# Fitting a helical minibinder to a DUF883 protein

A proline sits near the middle of this binding site, with arginines to one side and a greasy, glycine-dotted helix to the other. The target is a DUF883 domain-containing protein from Candidatus Rokubacteria bacterium, and the binder is a 64-residue minibinder with three helices.

Target sequence: MDSERARTMESAREAAARAADEAQSRVTRLSDRARDMARDVAHDADARVERLTGRPVESWTAALREYVRDNPLQAVAITVGLGYLIGKLTRR

Starting binder: SISDEEMEGIYNPLKLLLELFPEPDIQEKLISALEIIAKKQSPEDQERFEEMIEKLKELIKEMQ

Predicted starting complex, target first:
Amino acid sequence: MDSERARTMESAREAAARAADEAQSRVTRLSDRARDMARDVAHDADARVERLTGRPVESWTAALREYVRDNPLQAVAITVGLGYLIGKLTRR
Amino acid sequence: SISDEEMEGIYNPLKLLLELFPEPDIQEKLISALEIIAKKQSPEDQERFEEMIEKLKELIKEMQ
């Protein structure tokens, strides 16, 4: 009797830990993707401004435009995902 | 299913995205990507996504 209850509670605890780990992993992947995108935009912006004007600030809009042109599905997926989260938080 | 607030939350940033990139080639690519995402939704949500896409297409026509 005690062994069966202990195994059931241990199994439930392991399932909760797994779910928490999956949630942490999803947050980490989103943070990494956001960091990589910011790095790519900044790097591409630097190269383009240096080529055209020598000023790094104004080229990030061109870099973002080229990213969206080359990656429309990812751009939309990010926008939809963020919009969904914003709407969910605003629901209250 | 997706609530009205969540749909509005999706629509407004998409509207801004299209306004930020008025180039027709980019807007066509964005709309095509949206249609792909809509087809992946549950049947319950797909109709709502398609209505949103039609509103965005009308927005594009007004910009031209």

All structures and binding effects here are computed, and none has been tested by experiment. Each candidate makes one or two swaps in the baseline, the best design so far. Target residues are labelled as such; all others belong to the binder.

## Helices 1 and 2 along the target

True or false: Glu5→Tyr with Lys29→Tyr weakens binding.

Prediction: True, the candidate is expected to bind more weakly. Glu5, early in helix 1, only grazes target Gly87, whereas Tyr5 rests against target Arg91. In helix 2, Tyr29 lies against target Arg69 and Pro72, just as Lys29 does. Aromatic rings often pair well with arginine and proline, so these contacts do not explain the decline, and neither swap can be blamed separately. The starting design remains the baseline.

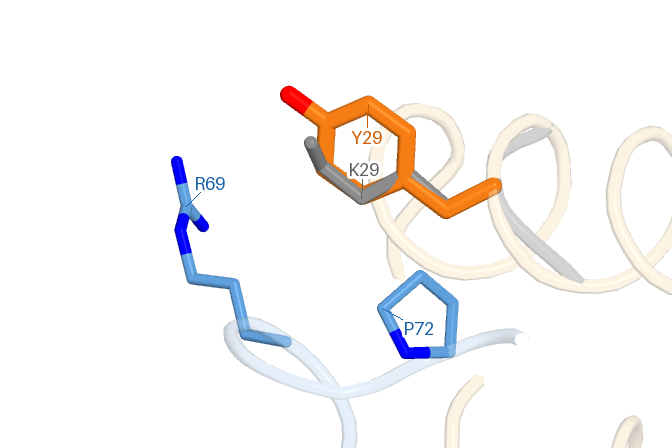
Lys29→Tyr beside target Arg69 and Pro72, with the old binder overlaid on the new pose; in close-ups the old side chain is gray, the new one orange and target residues blue. Throughout, dashed lines are the polar contacts of just the one model drawn; the text follows the consensus of the predictions, so the two can differ.

Would Gly9→Ile with Ile26→Pro make the binder better?

Prediction: Probably not; it looks far worse, and no reliable bound arrangement emerges. Gly9 in helix 1 skims target Gly83 and Gly87, where a branched side chain might prevent close approach. Ile26, near the start of helix 2, leans on target Arg65 and Arg69. Proline would shorten its reach and constrain the backbone. Either swap could be responsible, and both are dropped.

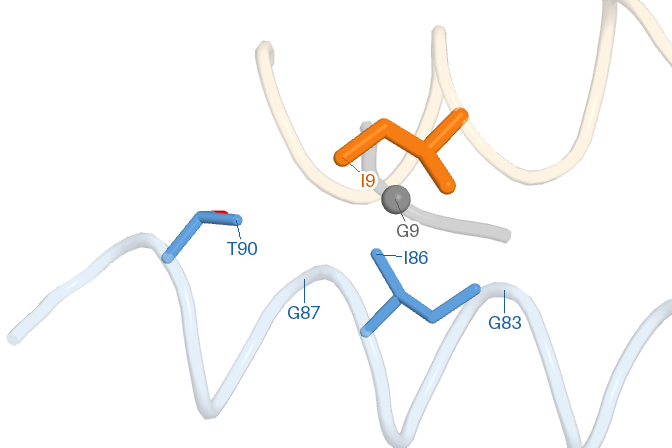
Gly9→Ile with target Gly83, Ile86, Gly87 and Thr90.

In your view, is Ile10→Leu a gain or a loss for binding?

Prediction: Seemingly a large loss. Ile10 in helix 1 nestles against target Val80, Gly83 and Tyr84, while the leucine version cannot be placed on the target with confidence. The two residues are isomers, but isoleucine branches at the beta carbon, next to the backbone, and leucine one carbon farther out. The shallow surface over a glycine may be sensitive to that difference. Ile10 stays.

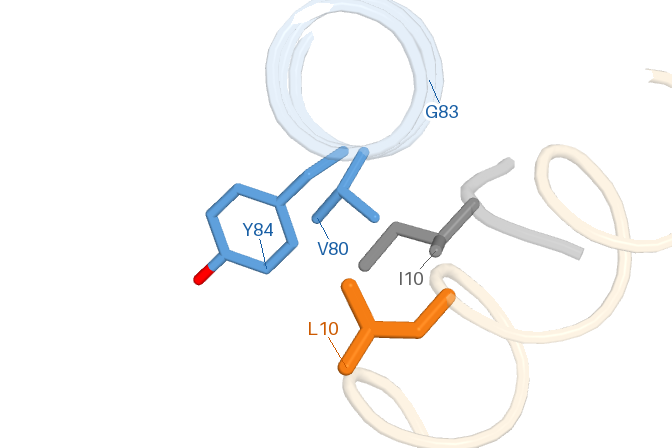
Ile10→Leu with target Val80, Gly83 and Tyr84.

True or false: Tyr11→Phe with Lys40→Ala makes a weaker binder.

Prediction: False; modelled binding barely shifts. Position 11 in helix 1 makes no lasting target contact with or without its hydroxyl. Lys40 in helix 2 has none either, and Ala40 merely brushes target Ala19, outside the main site. The interface seems to ask little of either position, and the baseline is unchanged.

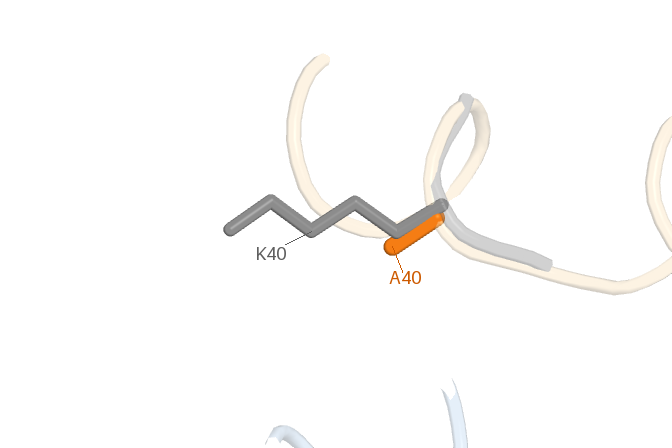
Lys40→Ala, with the old binder overlaid on the new pose and no target residue near enough to draw.

Would Leu14→Tyr improve the binder?

Prediction: Probably not; it looks much worse. Leu14, a helical turn beyond Ile10, sits against target Thr79 and Val80. With tyrosine there, the modelled complex has no dependable arrangement. A long, rigid ring tipped with a hydroxyl plausibly fits badly in a space suited to a compact hydrocarbon. Leu14 is retained.

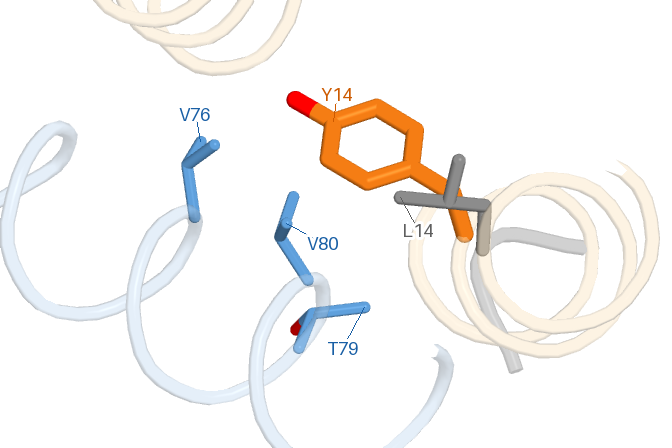
Leu14→Tyr with target Val76, Thr79 and Val80.

## The two ends of helix 1

Is Glu5→Ser with Gln27→His a gain or a loss for binding?

Prediction: Seemingly a gain. Where Glu5 barely reaches target Gly87, Ser5 forms a hydrogen bond to that residue's backbone. Glycine leaves its backbone accessible, which suits a short side chain bearing a hydroxyl. Position 27 in helix 2 makes no steady target contact as glutamine or histidine. Elsewhere, Pro13 settles against target Thr79.

The hydrogen bond is the more visible explanation, but the swaps are only tested together, so the credit cannot be assigned. Both enter the new baseline.

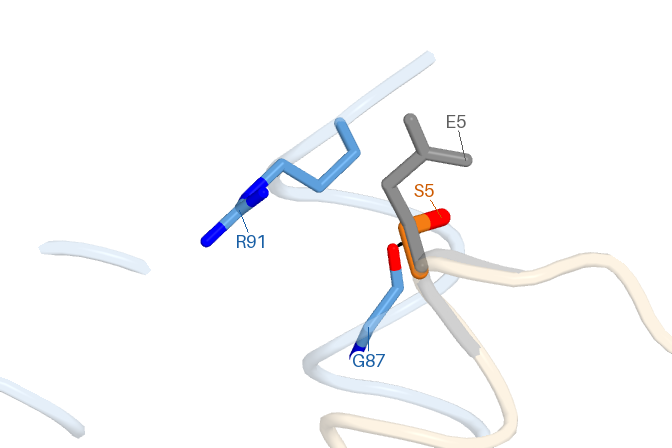
Glu5→Ser near target Gly87 and Arg91, with the old binder overlaid on the new pose.

True or false: Leu20→Thr weakens binding.

Prediction: False; computed binding is about the same. Position 20 lies at the far end of helix 1, and in this comparison neither leucine nor threonine holds a steady contact with the target. A smaller, more polar side chain therefore seems to sacrifice little. With no advantage to the swap, the baseline keeps Leu20.

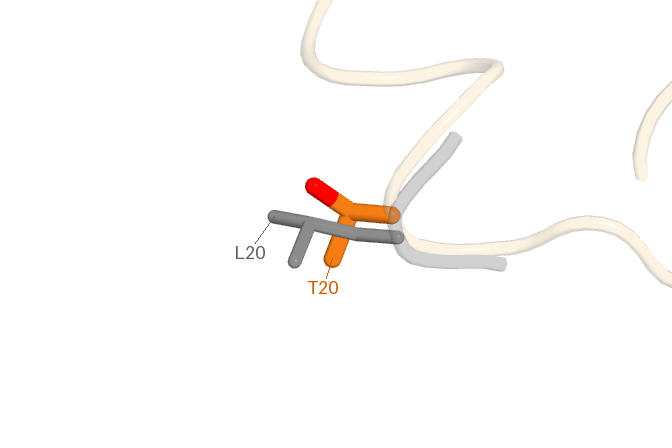
Leu20→Thr, with no target residue close enough to be shown.

Would Phe21→Leu make the binder better?

Prediction: Probably, yes. In the current baseline, Phe21 in the loop after helix 1 touches target Leu64 and Arg65. Leu21 keeps those partners and also reaches target Val68. Ile26 meets that valine too, although Leu14 loses touch with target Val80.

A smaller, flexible hydrocarbon may fit among leucine, valine and the arginine's carbon stem better than a flat ring does. This swap is made alone, so the predicted improvement belongs to it, and Leu21 joins the baseline.

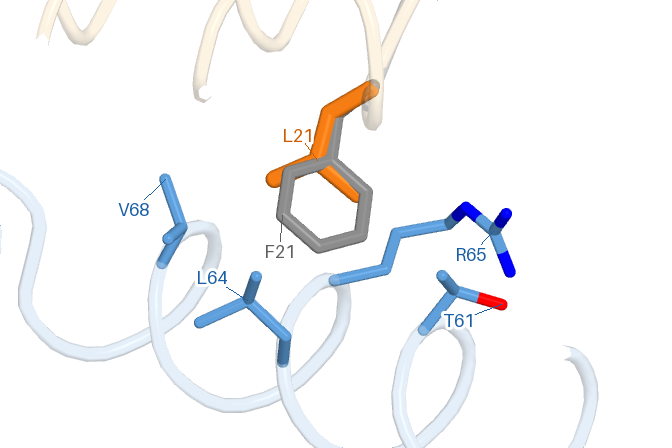
Phe21→Leu among target Thr61, Leu64, Arg65 and Val68, with the old binder overlaid on the new pose.

## The hydrophobic middle

How would you judge Leu17→Ser with Ile37→Trp: a gain or a loss for binding?

Prediction: Seemingly a loss. Leu17 in helix 1 lightly touches target Leu64 and Thr79, and Ser17 keeps only the faint contact with the threonine. Ile37 in helix 2 covers target Leu73, Val76 and Ala77, whereas Trp37 lies on target Val76 and Val80.

Leu14 regains target Val80, but Leu21 loses target Arg65 and Val68, and Ile26 also leaves that valine. Shrinking one hydrophobic residue while enlarging another may shift the binder enough to loosen its loop. The individual effects are unresolved, and neither swap is kept.

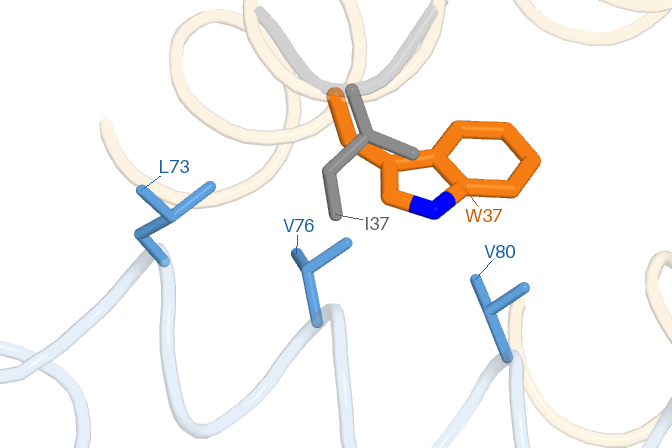
Ile37→Trp with target Leu73, Val76 and Val80, the old binder overlaid on the new pose.

True or false: Pro13→Gln makes a weaker binder.

Prediction: False, it is predicted to bind more strongly. Pro13, in the middle of helix 1, contacts target Thr79, while Gln13 extends to target Gly83 and Ile86. Nearby, Leu14 recovers target Val80 and Leu17 settles onto target Thr79, though Ile26 gives up target Val68.

Proline lacks the backbone NH needed for a regular helical hydrogen bond. Glutamine restores it and offers a longer side chain, so the benefit may come from a better-formed helix, the new packing or both. Gln13 is carried into the baseline.

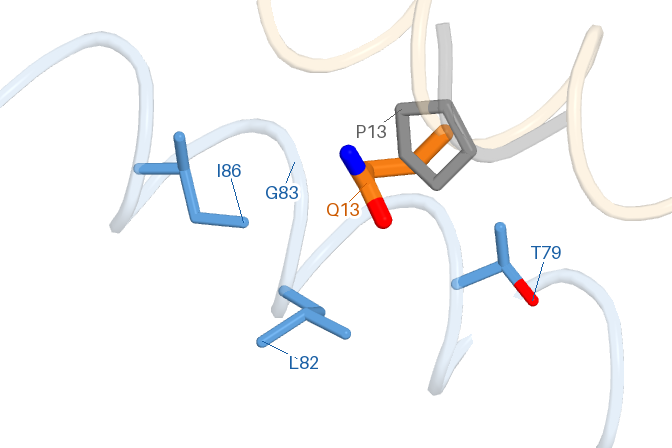
Pro13→Gln with target Thr79, Leu82, Gly83 and Ile86.

With Gln13 next door, would Leu14→Tyr make the binder better?

Prediction: Probably not; it again looks far worse. This time a bound arrangement is available to inspect. Tyr14 touches target Val76 and Thr79, in place of leucine's target Thr79 and Val80. Ile26 gains target Val68, but helix 2 otherwise loses ground: Lys29 leaves target Pro72, Leu30 leaves target Val76, and Ile37 leaves target Ala77.

The ring may be wedging helix 2 away from its partners. Poor results in two backgrounds suggest that tyrosine is a bad fit here, and Leu14 stays.

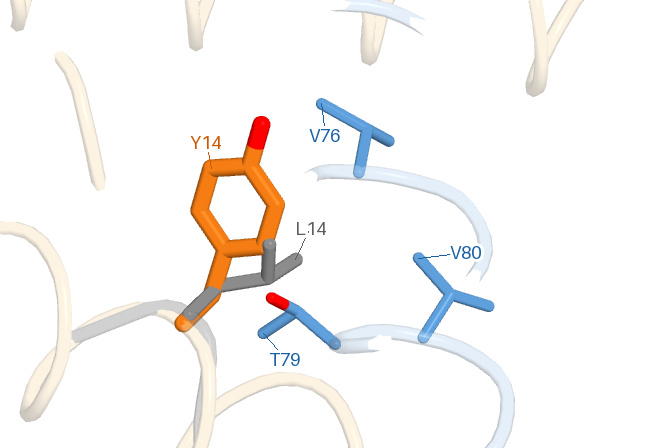
Leu14→Tyr in the Gln13 baseline, with target Val76, Thr79 and Val80.

## The loop and the charged edges

Would you call Leu21→Gln a gain or a loss for binding?

Prediction: Seemingly a loss. Gln21 keeps leucine's contacts with target Arg65 and Val68 and adds a hydrogen bond to the arginine's backbone, but it lets go of target Leu64. Leu17 picks up target Val68 and Val76, and Leu20 meets target Leu64. Meanwhile, Glu23 loses its packing and salt bridge with target Arg65, and Asp25 loses its salt bridge with target Arg69.

The new hydrogen bond apparently cannot repay the disruption of the neighboring charge pairs. Leucine, favored over both phenylalanine and glutamine, remains in the baseline.

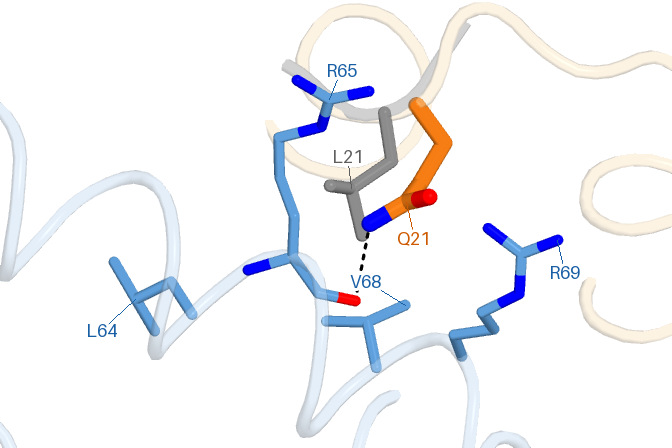
Leu21→Gln with target Leu64, Arg65, Val68 and Arg69, the old binder overlaid on the new pose.

True or false: Glu6→Tyr with Glu23→Gln weakens binding.

Prediction: True, modelled binding becomes weaker. Glu6 in helix 1 lies against target Tyr84 and Lys88 and forms a salt bridge with the lysine. Tyr6 keeps the packing and adds target Gly87, but has no charge to pair. In the loop, Gln23 likewise still touches target Arg65 without Glu23's salt bridge. Ile26 gains target Val68, while Leu14 loses target Val80.

Removing negative charge opposite these basic residues is a plausible cause, though the cost of each swap is unknown. Both glutamates stay.

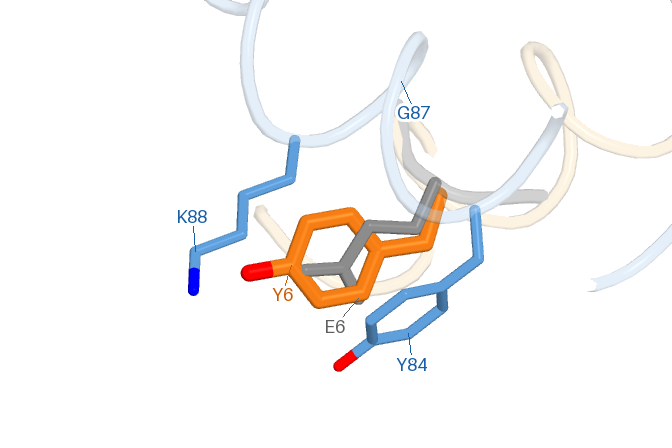
Glu6→Tyr with target Tyr84, Gly87 and Lys88.

## Helix 3 and the patch around target Val80

Would Gln46→Arg make the binder better?

Prediction: Probably not; it looks unchanged. Position 46 in helix 3 has no consistent target contact with either side chain. The added positive charge finds no partner across the interface, which likely explains the indifference. The baseline keeps Gln46.

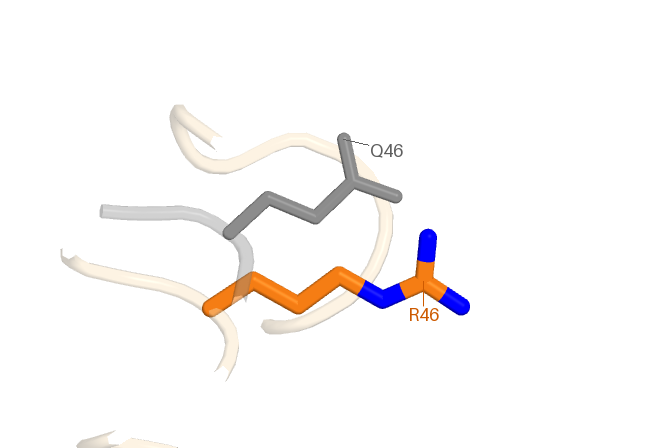
Gln46→Arg, with no target residue within drawing distance.

Is Ile10→Leu with Ile37→Leu a gain or a loss for binding, in your view?

Prediction: Seemingly a loss. Leu10 retains target Val80 and Tyr84 but misses Ile10's contact with target Gly83. Leu37 abandons Ile37's partners, target Leu73, Val76 and Ala77, and touches only target Val80. The composition is identical, yet less of the target helix is covered.

This agrees with the earlier result for Leu10 alone, although the baseline has changed since then and the share due to Leu37 is unknown. Both isoleucines are retained.

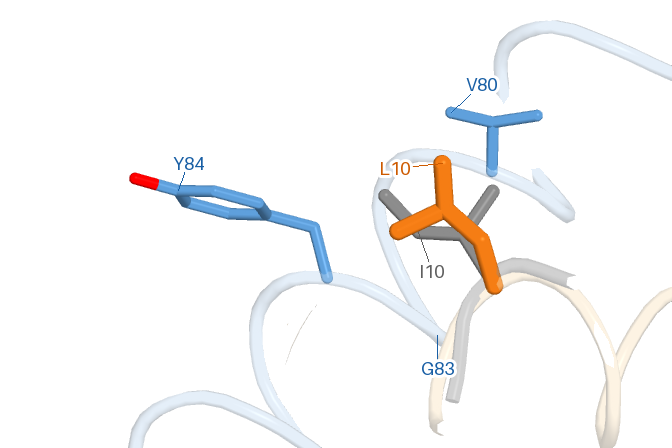
Ile10→Leu in the paired candidate, with target Val80, Gly83 and Tyr84.

True or false: Ile10→Val with Ile37→Phe makes a weaker binder.

Prediction: False; expected binding hardly moves. Val10 preserves Ile10's contacts with target Val80, Gly83 and Tyr84, supporting the idea that beta branching matters more than length here. Phe37 trades target Leu73 and Ala77 for Val80 while keeping target Val76. Ile26 gains target Val68, but Lys29 loses target Pro72 and Leu30 loses target Val76.

Tryptophan and leucine at position 37 also leave target Leu73 and Ala77, so that departure alone cannot explain why their candidates fare worse. This pair is tolerated but not adopted.

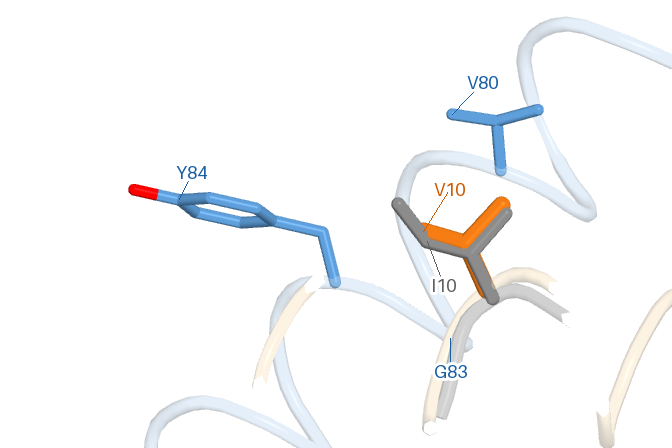
Ile10→Val with target Val80, Gly83 and Tyr84.

Would Phe49→Leu improve the binder?

Prediction: Probably not; it looks about the same. Phe49 reaches from helix 3 to target Val80, and the shorter Leu49 makes no steady target contact. Ile10 and Leu14 already cover that valine in the baseline, which may make the ring's contribution dispensable. Phe49 stays.

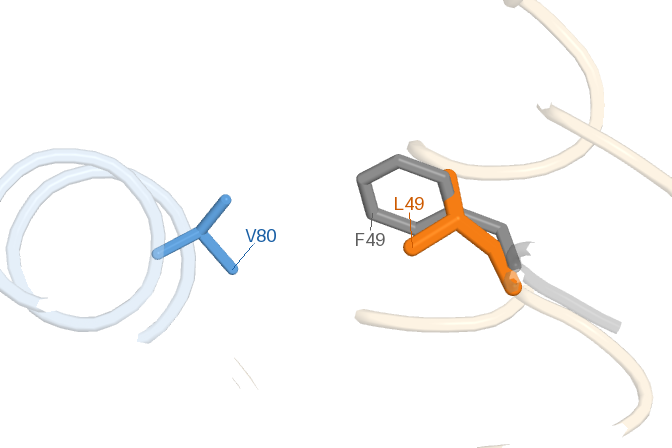
Phe49→Leu beside target Val80.

## The assembled interface

The best design carries Glu5→Ser, Pro13→Gln, Phe21→Leu and Gln27→His. It is predicted to be a far better binder than the starting design, and its interface is modelled with confidence.

Final binder: SISDSEMEGIYNQLKLLLELLPEPDIHEKLISALEIIAKKQSPEDQERFEEMIEKLKELIKEMQ

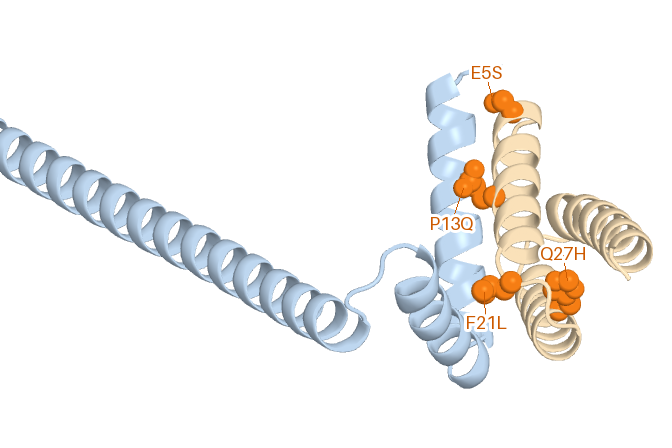
The whole final complex, with the target pale blue, the binder pale orange and side chains that differ from the start shown as orange spheres.

The predictions favor a closely fitted hydrophobic middle. Position 10 suits a beta-branched residue over target Val80, Gly83 and Tyr84: isoleucine, or perhaps valine, which is tested only alongside Phe37. Position 14 suits leucine against target Thr79 and Val80, with Leu17 alongside and glutamine preferred to proline at 13. From helix 2, Leu30, Ala33, Leu34, Ile36 and Ile37 together cover target Val68, Pro72, Leu73, Val76 and Ala77, though of these binder positions only 37 is varied.

At one edge, the models favor leucine at 21 against target Leu64, Arg65 and Val68, with acidic Glu23 and Asp25 facing target Arg65 and Arg69. Ile26 and Lys29 add packing there, and Leu20 meets target Trp60 in the final model. At the other edge, the favored design pairs Glu6 with target Lys88 and offers a small hydroxyl-bearing residue at 5 to the backbone of target Gly87. Positions 11, 20, 40, 46 and 49 appear tolerant of the swaps tried.

The clearest things to avoid, according to the predictions, are leucine at 10, tyrosine at 14 and glutamine at 21. Paired swaps also counsel caution about bulk at 9, proline at 26 and removing the acids that face the target's basic edges.